Client: Which surface of the target does this minibinder cover?

Consultant: The target is an acetyltransferase from Actinomycetes. The binder covers a helix near its N-terminus, the proline-rich stretch that follows, and a loop from later in the chain. All structures and outcomes here are computer predictions, with nothing measured in a lab.

Client: Here is the target: MAGATPVNTEPAKADPEDVARKVAAAPGLKLPPPPSYDLQPDGRVANYRMQDMGLQRKLRNRIGQVLYNLIVTHIPFHFIRQGFLRLFGATIGGNSCIMLGTTILDIEFLTVGDNTSIGSRCLLDARAGLYIGNDVTIASDVQIIGGGHDVNHPDFLPVPIPTVVSDYAWIASRAMVLPSLIGRGGVVAAQAVVTKDIGTCEIVGGVPAKVIGKRDPEALKYTGGYRPLFC

And the starting binder: MEEIKEILNRLTPEQRAQALNIILYFIWFFVINPSKFGGDPEELKRRIREAFIKDDFGGDQFTLLDLVMEEIDNQEVFDELRKYL

This is the structural model for those sequences.
Amino acid sequence: MAGATPVNTEPAKADPEDVARKVAAAPGLKLPPPPSYDLQPDGRVANYRMQDMGLQRKLRNRIGQVLYNLIVTHIPFHFIRQGFLRLFGATIGGNSCIMLGTTILDIEFLTVGDNTSIGSRCLLDARAGLYIGNDVTIASDVQIIGGGHDVNHPDFLPVPIPTVVSDYAWIASRAMVLPSLIGRGGVVAAQAVVTKDIGTCEIVGGVPAKVIGKRDPEALKYTGGYRPLFC
Amino acid sequence: MEEIKEILNRLTPEQRAQALNIILYFIWFFVINPSKFGGDPEELKRRIREAFIKDDFGGDQFTLLDLVMEEIDNQEVFDELRKYL
């Protein structure tokens, strides 16, 4: 066997305390119902189902998602796009913008705070819950990926793991964010792949992302927000 | 179940969702990987209580936890609780 351990690119853990910590850090985080299952007499899990909720709610959520991603995201007026998202259950605060061409998975479980800008052509995957706080800046072509799988589970079970992007975070162009908590003022450099939580005011970069610097916490006093027409 | 519903009705929707999410997610993790809890529902309850303490939850949310954990083997209760989410 090889004597050296590969670079640790451990995916986000399936850890119930992680869910609790994210709920605590982001009270506005909305989680789907946890997976449902049948428990066999021998303790085995059978008939594992993601997001077990009523059929009418599932259909509403799917229809809203399809209409938004195919049509509404291309309408060049943020108040129309965001009005649609709110109608289908998203929480979006004041002075915030989700720009043209950004697609959303599972609108109901998306929360965006005040004064937050989310660039064009992003993927916001809220199927396991996605909270984006106040005064956050997300650049273009960012992918925020929800959930994951337990790669060591014999049935490759999907494990819904939420993502929290705390206030004043800045996620630069083409970054990929796996399920994590990005702390207040955290910065993700362009094209970085975030595989672990980011501490307050940490600047991370690379694949997998590593801490490359620190942000001055006293700089976190600005008001974000950018709501252009035709974007 | 009636006592659980009474407590759920006293909680705000936010308090209710926060407590239920943590309770039901922990139970789900316990079911799919019980060895992480030593297979012990008391360890499960202890870890949920610790999470509630860290989140500064109120007394009704703790009472909800106690009542739900008494019904841990009752699937009908869990099916009903999911409807509040």

What touches what?

Consultant: The binder's second helix supplies most contacts. Its I22, Y25, F26 and F29 lie along the target from A14 to V23, while its W28 meets target P34, P35, Y37 and P160, among others. Binder R47 forms a salt bridge with target E17. Each candidate carries substitutions in the binder and is compared with the baseline, the best design so far.

Client: Gain, loss or no change from K36F?

Consultant: A large predicted loss. Binder K36 sits in a loop and only grazes target A14. With phenylalanine there, the binder has no reliable placement, which so slight a contact doesn't explain.

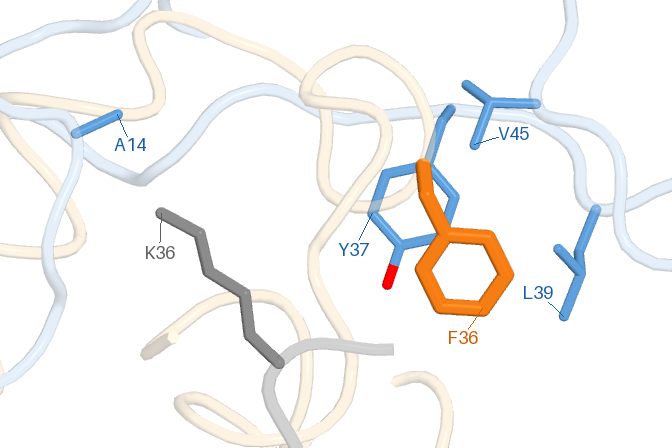
K36F laid onto the earlier pose near target A14, Y37, L39 and V45, with the old side chain gray, the new one orange and target residues blue. Only one of the repeated predictions is pictured each time, with dashes for its possible hydrogen bonds; the text goes by what most predictions agree on, which may be fewer bonds.

Client: How would you characterise the impact of I32M with L85R on the bound state?

Consultant: It is predicted to be strongly destabilised. In the baseline, binder I32 rests on target L157, and the binder's terminal L85 lies against target P33, its backbone hydrogen-bonding to target R57. The candidate gives no trustworthy complex, and I can't separate the two effects.

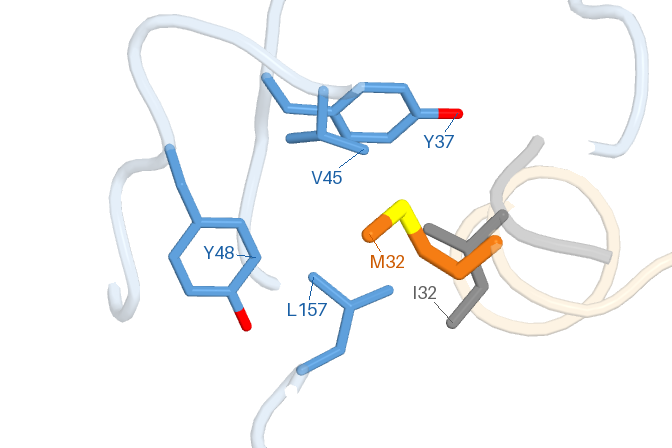
I32M beside target Y37, V45, Y48 and L157.

Client: Do I22T, F26I and K36E strengthen the binder's modelled hold?

Consultant: No, predicted binding gets far weaker. Binder I22 covers target A20 and V23, and binder F26 covers target P16 and E17. After the substitutions, the binder's position is uncertain. Shrinking both hydrophobic side chains may be responsible, though the charge reversal in its loop could contribute.

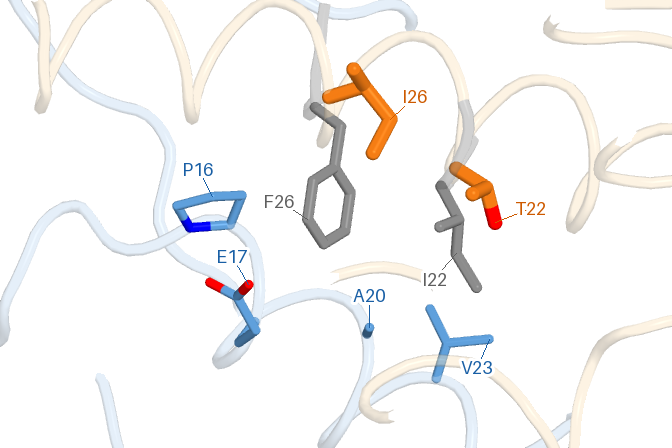
F26I and I22T laid onto the earlier pose, with target P16, E17, A20 and V23.

Client: Would ordering E6R, F29A and L85P give me a better binder than I have now?

Consultant: No, a much worse one is expected, without a convincing bound arrangement. Binder E6, in the first helix, has no lasting target contact. F29A removes a ring from target A14, D15 and P16, and L85P alters the residue beside target P33. Either could plausibly hurt.

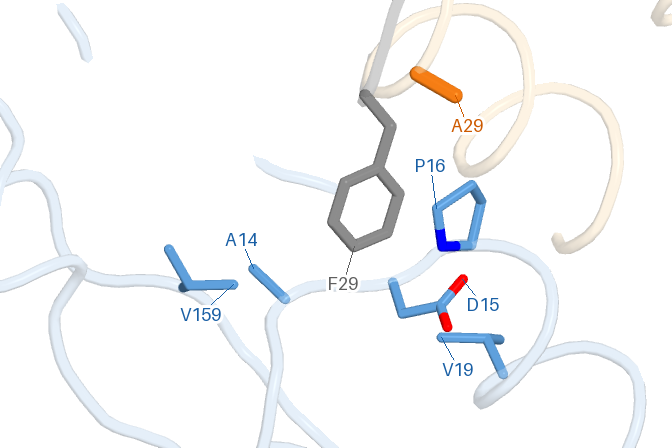
F29A laid onto the earlier pose, with target A14, D15, P16, V19 and V159.

Client: If we make A51R and L85F, do we lose predicted affinity?

Consultant: Yes, computed affinity falls sharply. Binder A51, in the third helix, just brushes target A20, so arginine might crowd that spot. With no dependable structure, and the leucine against target P33 also replaced, that remains a guess.

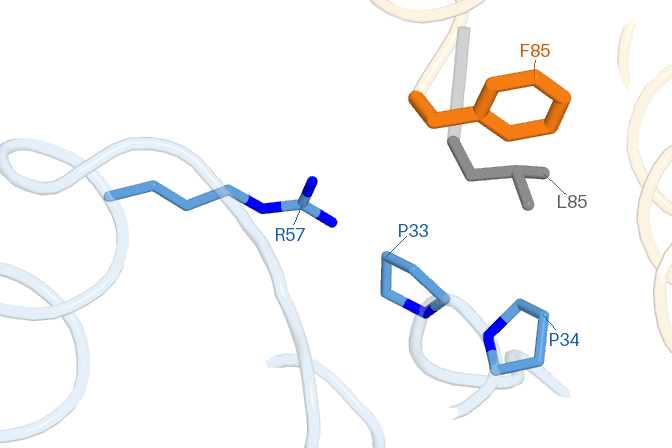
L85F laid onto the earlier pose, with target P33, P34 and R57.

Client: F26N alone: gain, loss or no change?

Consultant: A large loss in the prediction, with no settled binding position. Asparagine is small and polar, and probably cannot replace the broad face that phenylalanine presents to target P16 and E17. Aromatic rings often stack well against proline.

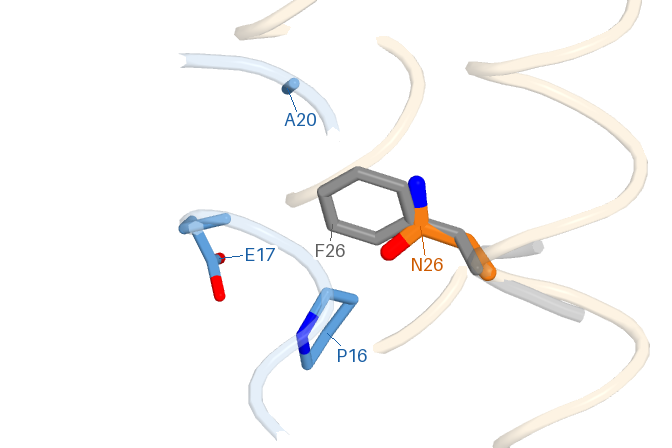
F26N laid onto the earlier pose, with target P16, E17 and A20.

Client: What does D55Y do to the bound state?

Consultant: It is predicted to stabilise it. Binder D55, in the third helix, touches only target A24, whereas tyrosine spans target A20, R21 and A24. The ring likely suits those alanine methyl groups and arginine's hydrocarbon stem better than a short carboxylate does. D55Y joins the baseline.

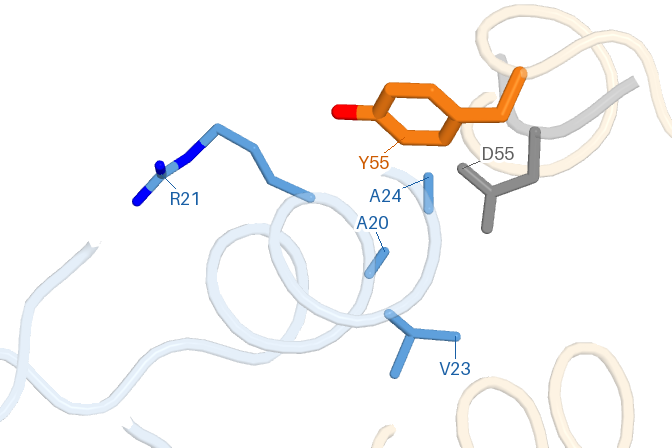
D55Y beside target A20, R21, V23 and A24.

Client: Does F26E tighten the predicted grip on the target?

Consultant: No, modelled binding gets much weaker, and the binder cannot be placed reliably. Glutamate removes the ring from target P16 and would bring a negative charge near target E17. Repulsion may contribute, but neutral asparagine also fares badly, which points to lost packing.

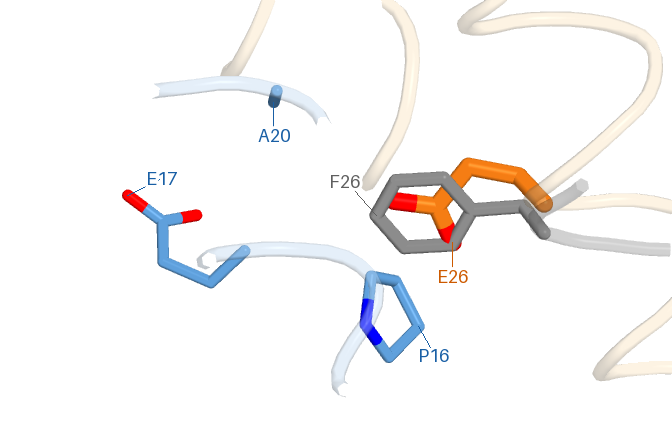
F26E with target P16, E17 and A20.

Client: Would F26R, R82M and L85H make a better binder to order?

Consultant: No, a far worse one is predicted, with no credible complex. Binder R82, in the fifth helix, and L85 both lean on target P33 in the baseline. Arginine at binder position 26 might in principle pair with target E17, but nothing suggests that it makes up for the ring in this combination.

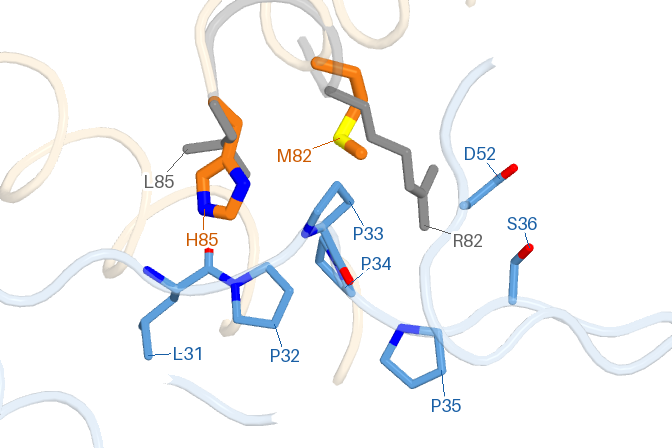
R82M and L85H with target L31, P32, P33, P34, P35, S36 and D52.

Client: Do F29M and R82Y cost us computed affinity?

Consultant: No, we are predicted to gain it. Methionine keeps the contacts with target A14 and P16, while tyrosine covers target P34 as well as P33. A ring against two prolines is a plausible cause, though it isn't isolated. Elsewhere, binder Q18 gains target P27, and binder Y25 trades target L31 and a hydrogen bond to the P32 backbone for target P16. Both substitutions carry forward.

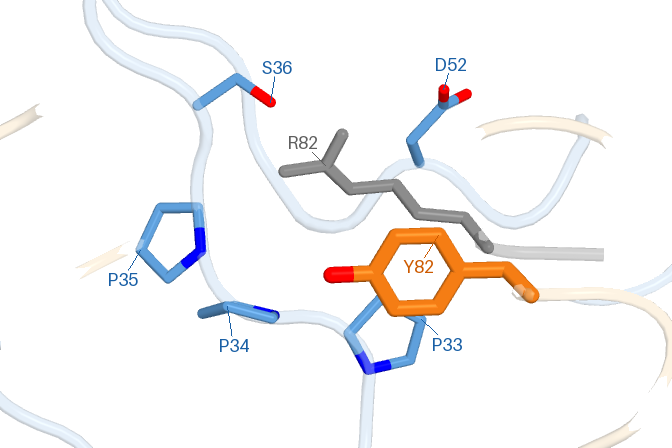
R82Y beside target P33, P34, P35, S36 and D52.

Client: Gain, loss or no change from E14Q, M29F and V31K?

Consultant: A predicted gain. All three sit in the binder's second helix. Glutamine settles against target P27, which glutamate only skims. The restored phenylalanine meets target A14 and P16 as methionine does, and lysine, like valine, hardly reaches target L39. The contacts don't establish which matters most, and all three enter the baseline.

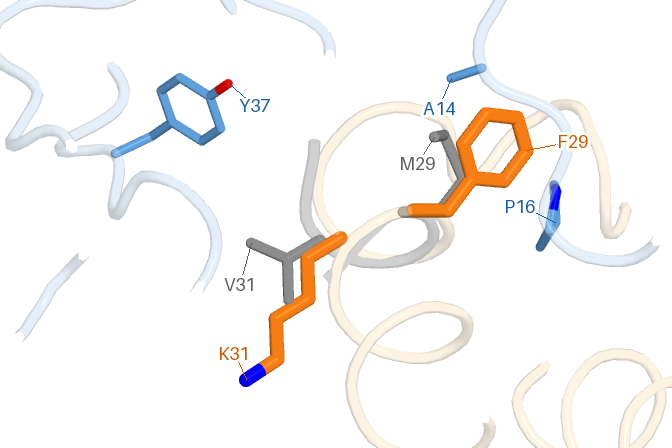
M29F and V31K with target A14, P16 and Y37.

Client: How do Q14Y, Y25F and I32V affect the bound state?

Consultant: The modelled complex is destabilised. Binder positions 14 and 32 still touch target P27 and Y37, respectively. Phenylalanine keeps the packing against target P16, V19 and P160, but lacks the hydroxyl that bonds binder Y25 to the P160 backbone in this baseline. That may explain the decline, though binder F29 also loses target A14.

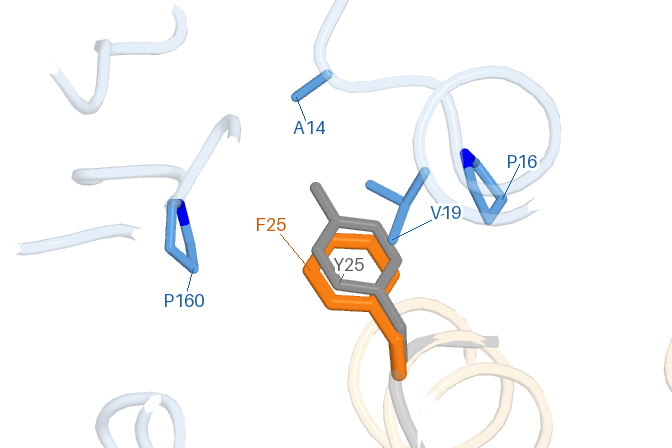
Y25F with target A14, P16, V19 and P160.

Client: Are Y25P, Y82H and L85F expected to strengthen binding?

Consultant: No, predicted binding is far weaker. The binder shifts, and its position 25 gives up target P16, V19 and P160 for P34. Histidine bonds to the backbone of target P35, and phenylalanine covers target P33 and P34, but binder Q14 and Q18 leave target P27. Proline may distort the main binding helix, besides removing a ring.

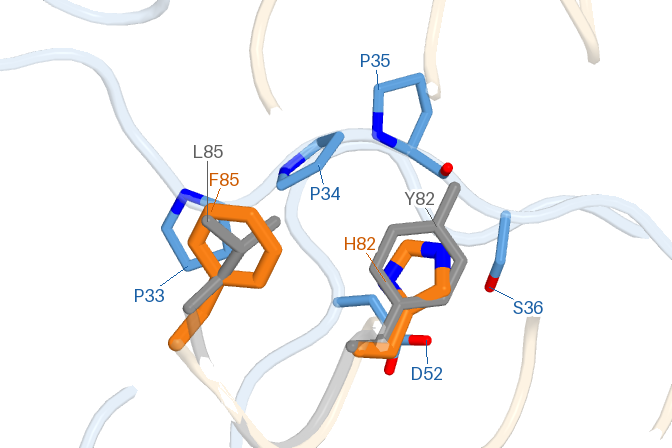
Y82H and L85F, with the old binder laid onto the new pose, near target P33, P34, P35, S36 and D52.

Client: Would an order with F26S, I32F and Y55W get me a better binder?

Consultant: No, a much worse one by prediction. Serine keeps target P16 but loses E17, and tryptophan covers the same residues as tyrosine. The binder moves, with its position 32 leaving target Y37 for D150, H153, L157 and V159, and its Q18 losing a hydrogen bond to the backbone of target V23. The new contacts apparently don't compensate.

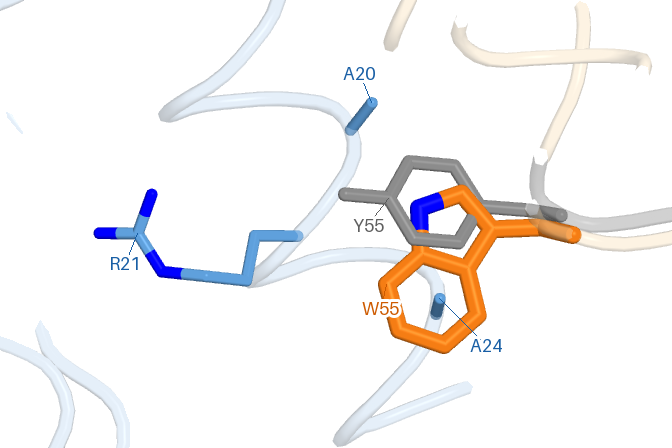
Y55W beside target A20, R21 and A24.

Client: If we make F29D, Y55M and Y82G, does modelled affinity drop?

Consultant: Yes, it is predicted to fall steeply. Aspartate retains target P16 but loses A14, methionine keeps only target A24, and glycine scarcely reaches target P33, D52 and R57. Removing three rings probably strips away too much packing, though their individual shares are unknown.

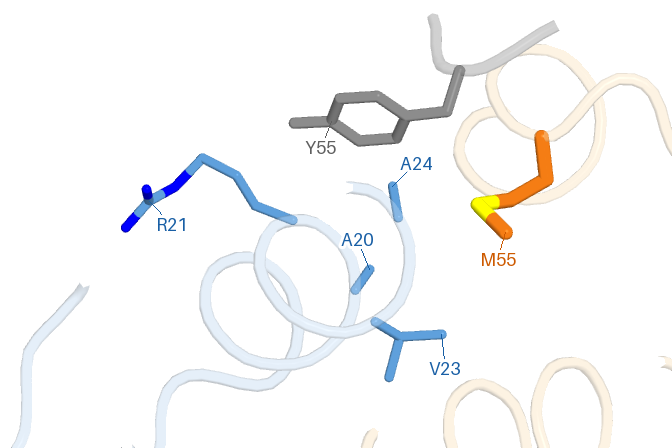
Y55M with target A20, R21, V23 and A24.

Client: Is Q18E with F29P a gain, a loss or neither?

Consultant: A large computed loss. Glutamate still touches target V23, but loses the hydrogen bond to its backbone and the contact with target P27. Proline makes no consistent contact where phenylalanine covers target A14 and P16, and the binder repositions. Lost contacts and a disturbed helix could both contribute.

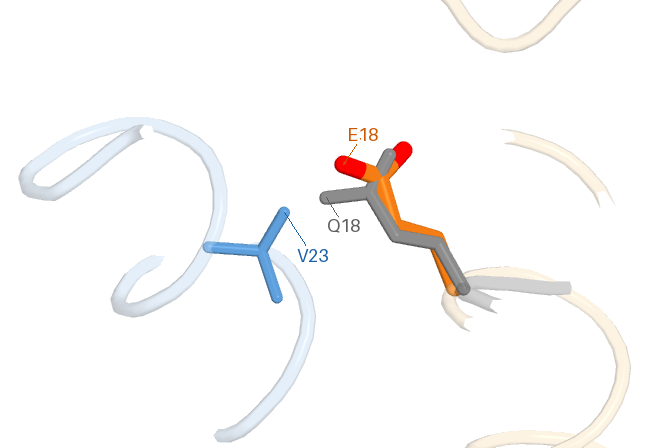
Q18E near target V23, with the old binder laid onto the new pose.

Client: How would you characterise F26E on the current baseline?

Consultant: The predicted bound state is greatly destabilised. Glutamate lies against target D15 and P16 instead of P16 and E17, and in the shifted complex binder Q18 loses its bond to target V23. The substitutions adopted since the earlier F26E candidate don't appear to make this ring dispensable.

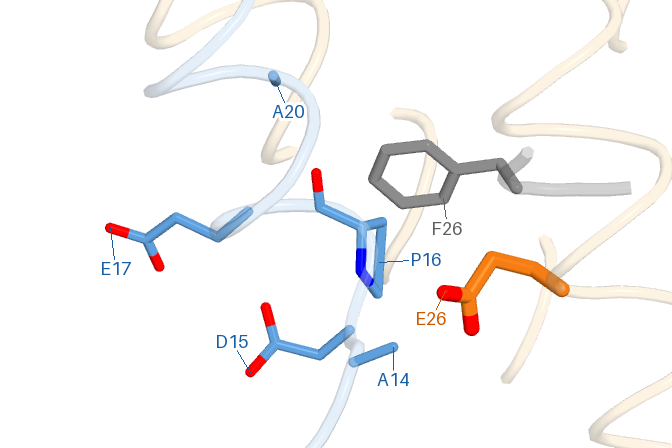
F26E with target A14, D15, P16, E17 and A20.

Client: Do F26K and Y82F strengthen the computed hold?

Consultant: No, binding is expected to be far weaker, and no clear placement emerges. Y82F keeps a ring that could cover target P33 and P34, whereas F26K removes the one against target P16 and E17. I suspect the lysine, given the other results there, but this pair doesn't prove it.

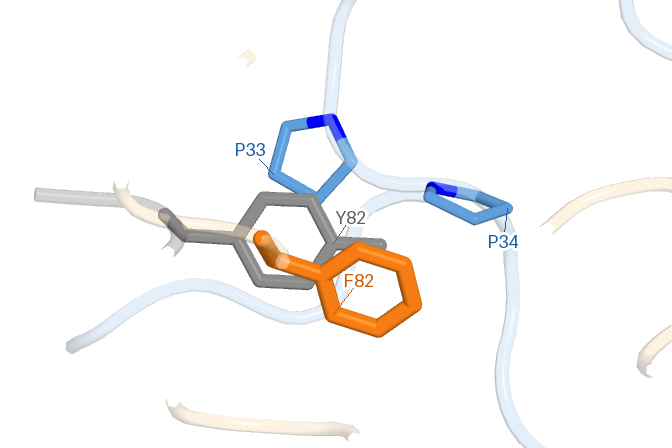
Y82F with target P33 and P34.

Client: Which design ranks best overall?

Consultant: The one carrying E14Q, V31K, D55Y and R82Y, with binder F29 as in the start. It is predicted to be far better than the starting design, with a confidently modelled interface.

Its sequence is: MEEIKEILNRLTPQQRAQALNIILYFIWFFKINPSKFGGDPEELKRRIREAFIKYDFGGDQFTLLDLVMEEIDNQEVFDELYKYL

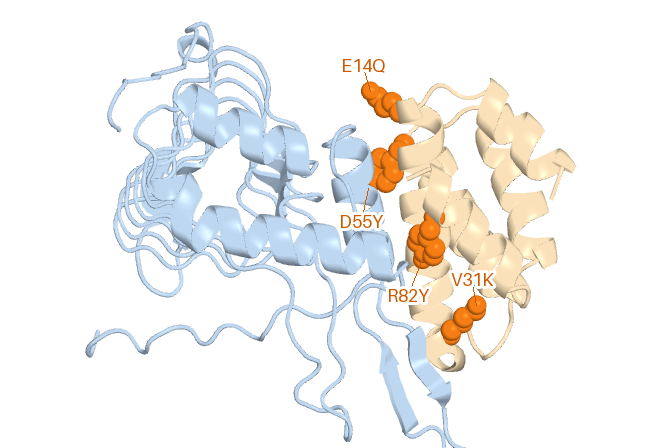
The whole final complex, with the target pale blue, the binder pale orange and side chains that differ from the start as orange spheres.

Client: So what does this target want from a binder?

Consultant: The predictions favour aromatic rings against its prolines and small hydrophobic residues. Single substitutions give the clearest support to binder F26, on target P16 and E17, and binder Y55, across target A20, R21 and A24. Combined substitutions suggest keeping binder Y82 on target P33 and P34, binder Y25 bonded to the backbone of target P160, and phenylalanine or methionine at binder position 29.

The best model also places binder Q14 and Q18 at target P27, with Q18 bonded to the backbone of target V23. Binder I22 covers target A20 and V23, and binder I32 meets target Y37. Binder W28 sits among the target's prolines and binder R47 pairs with target E17, though no candidate tests either.

The predictions argue against polar or charged replacements for binder F26 and, less directly, against prolines in the second helix or smaller side chains in place of the interface rings. They also disfavour K36F and every combination that replaces binder L85, so even lightly touching positions deserve care.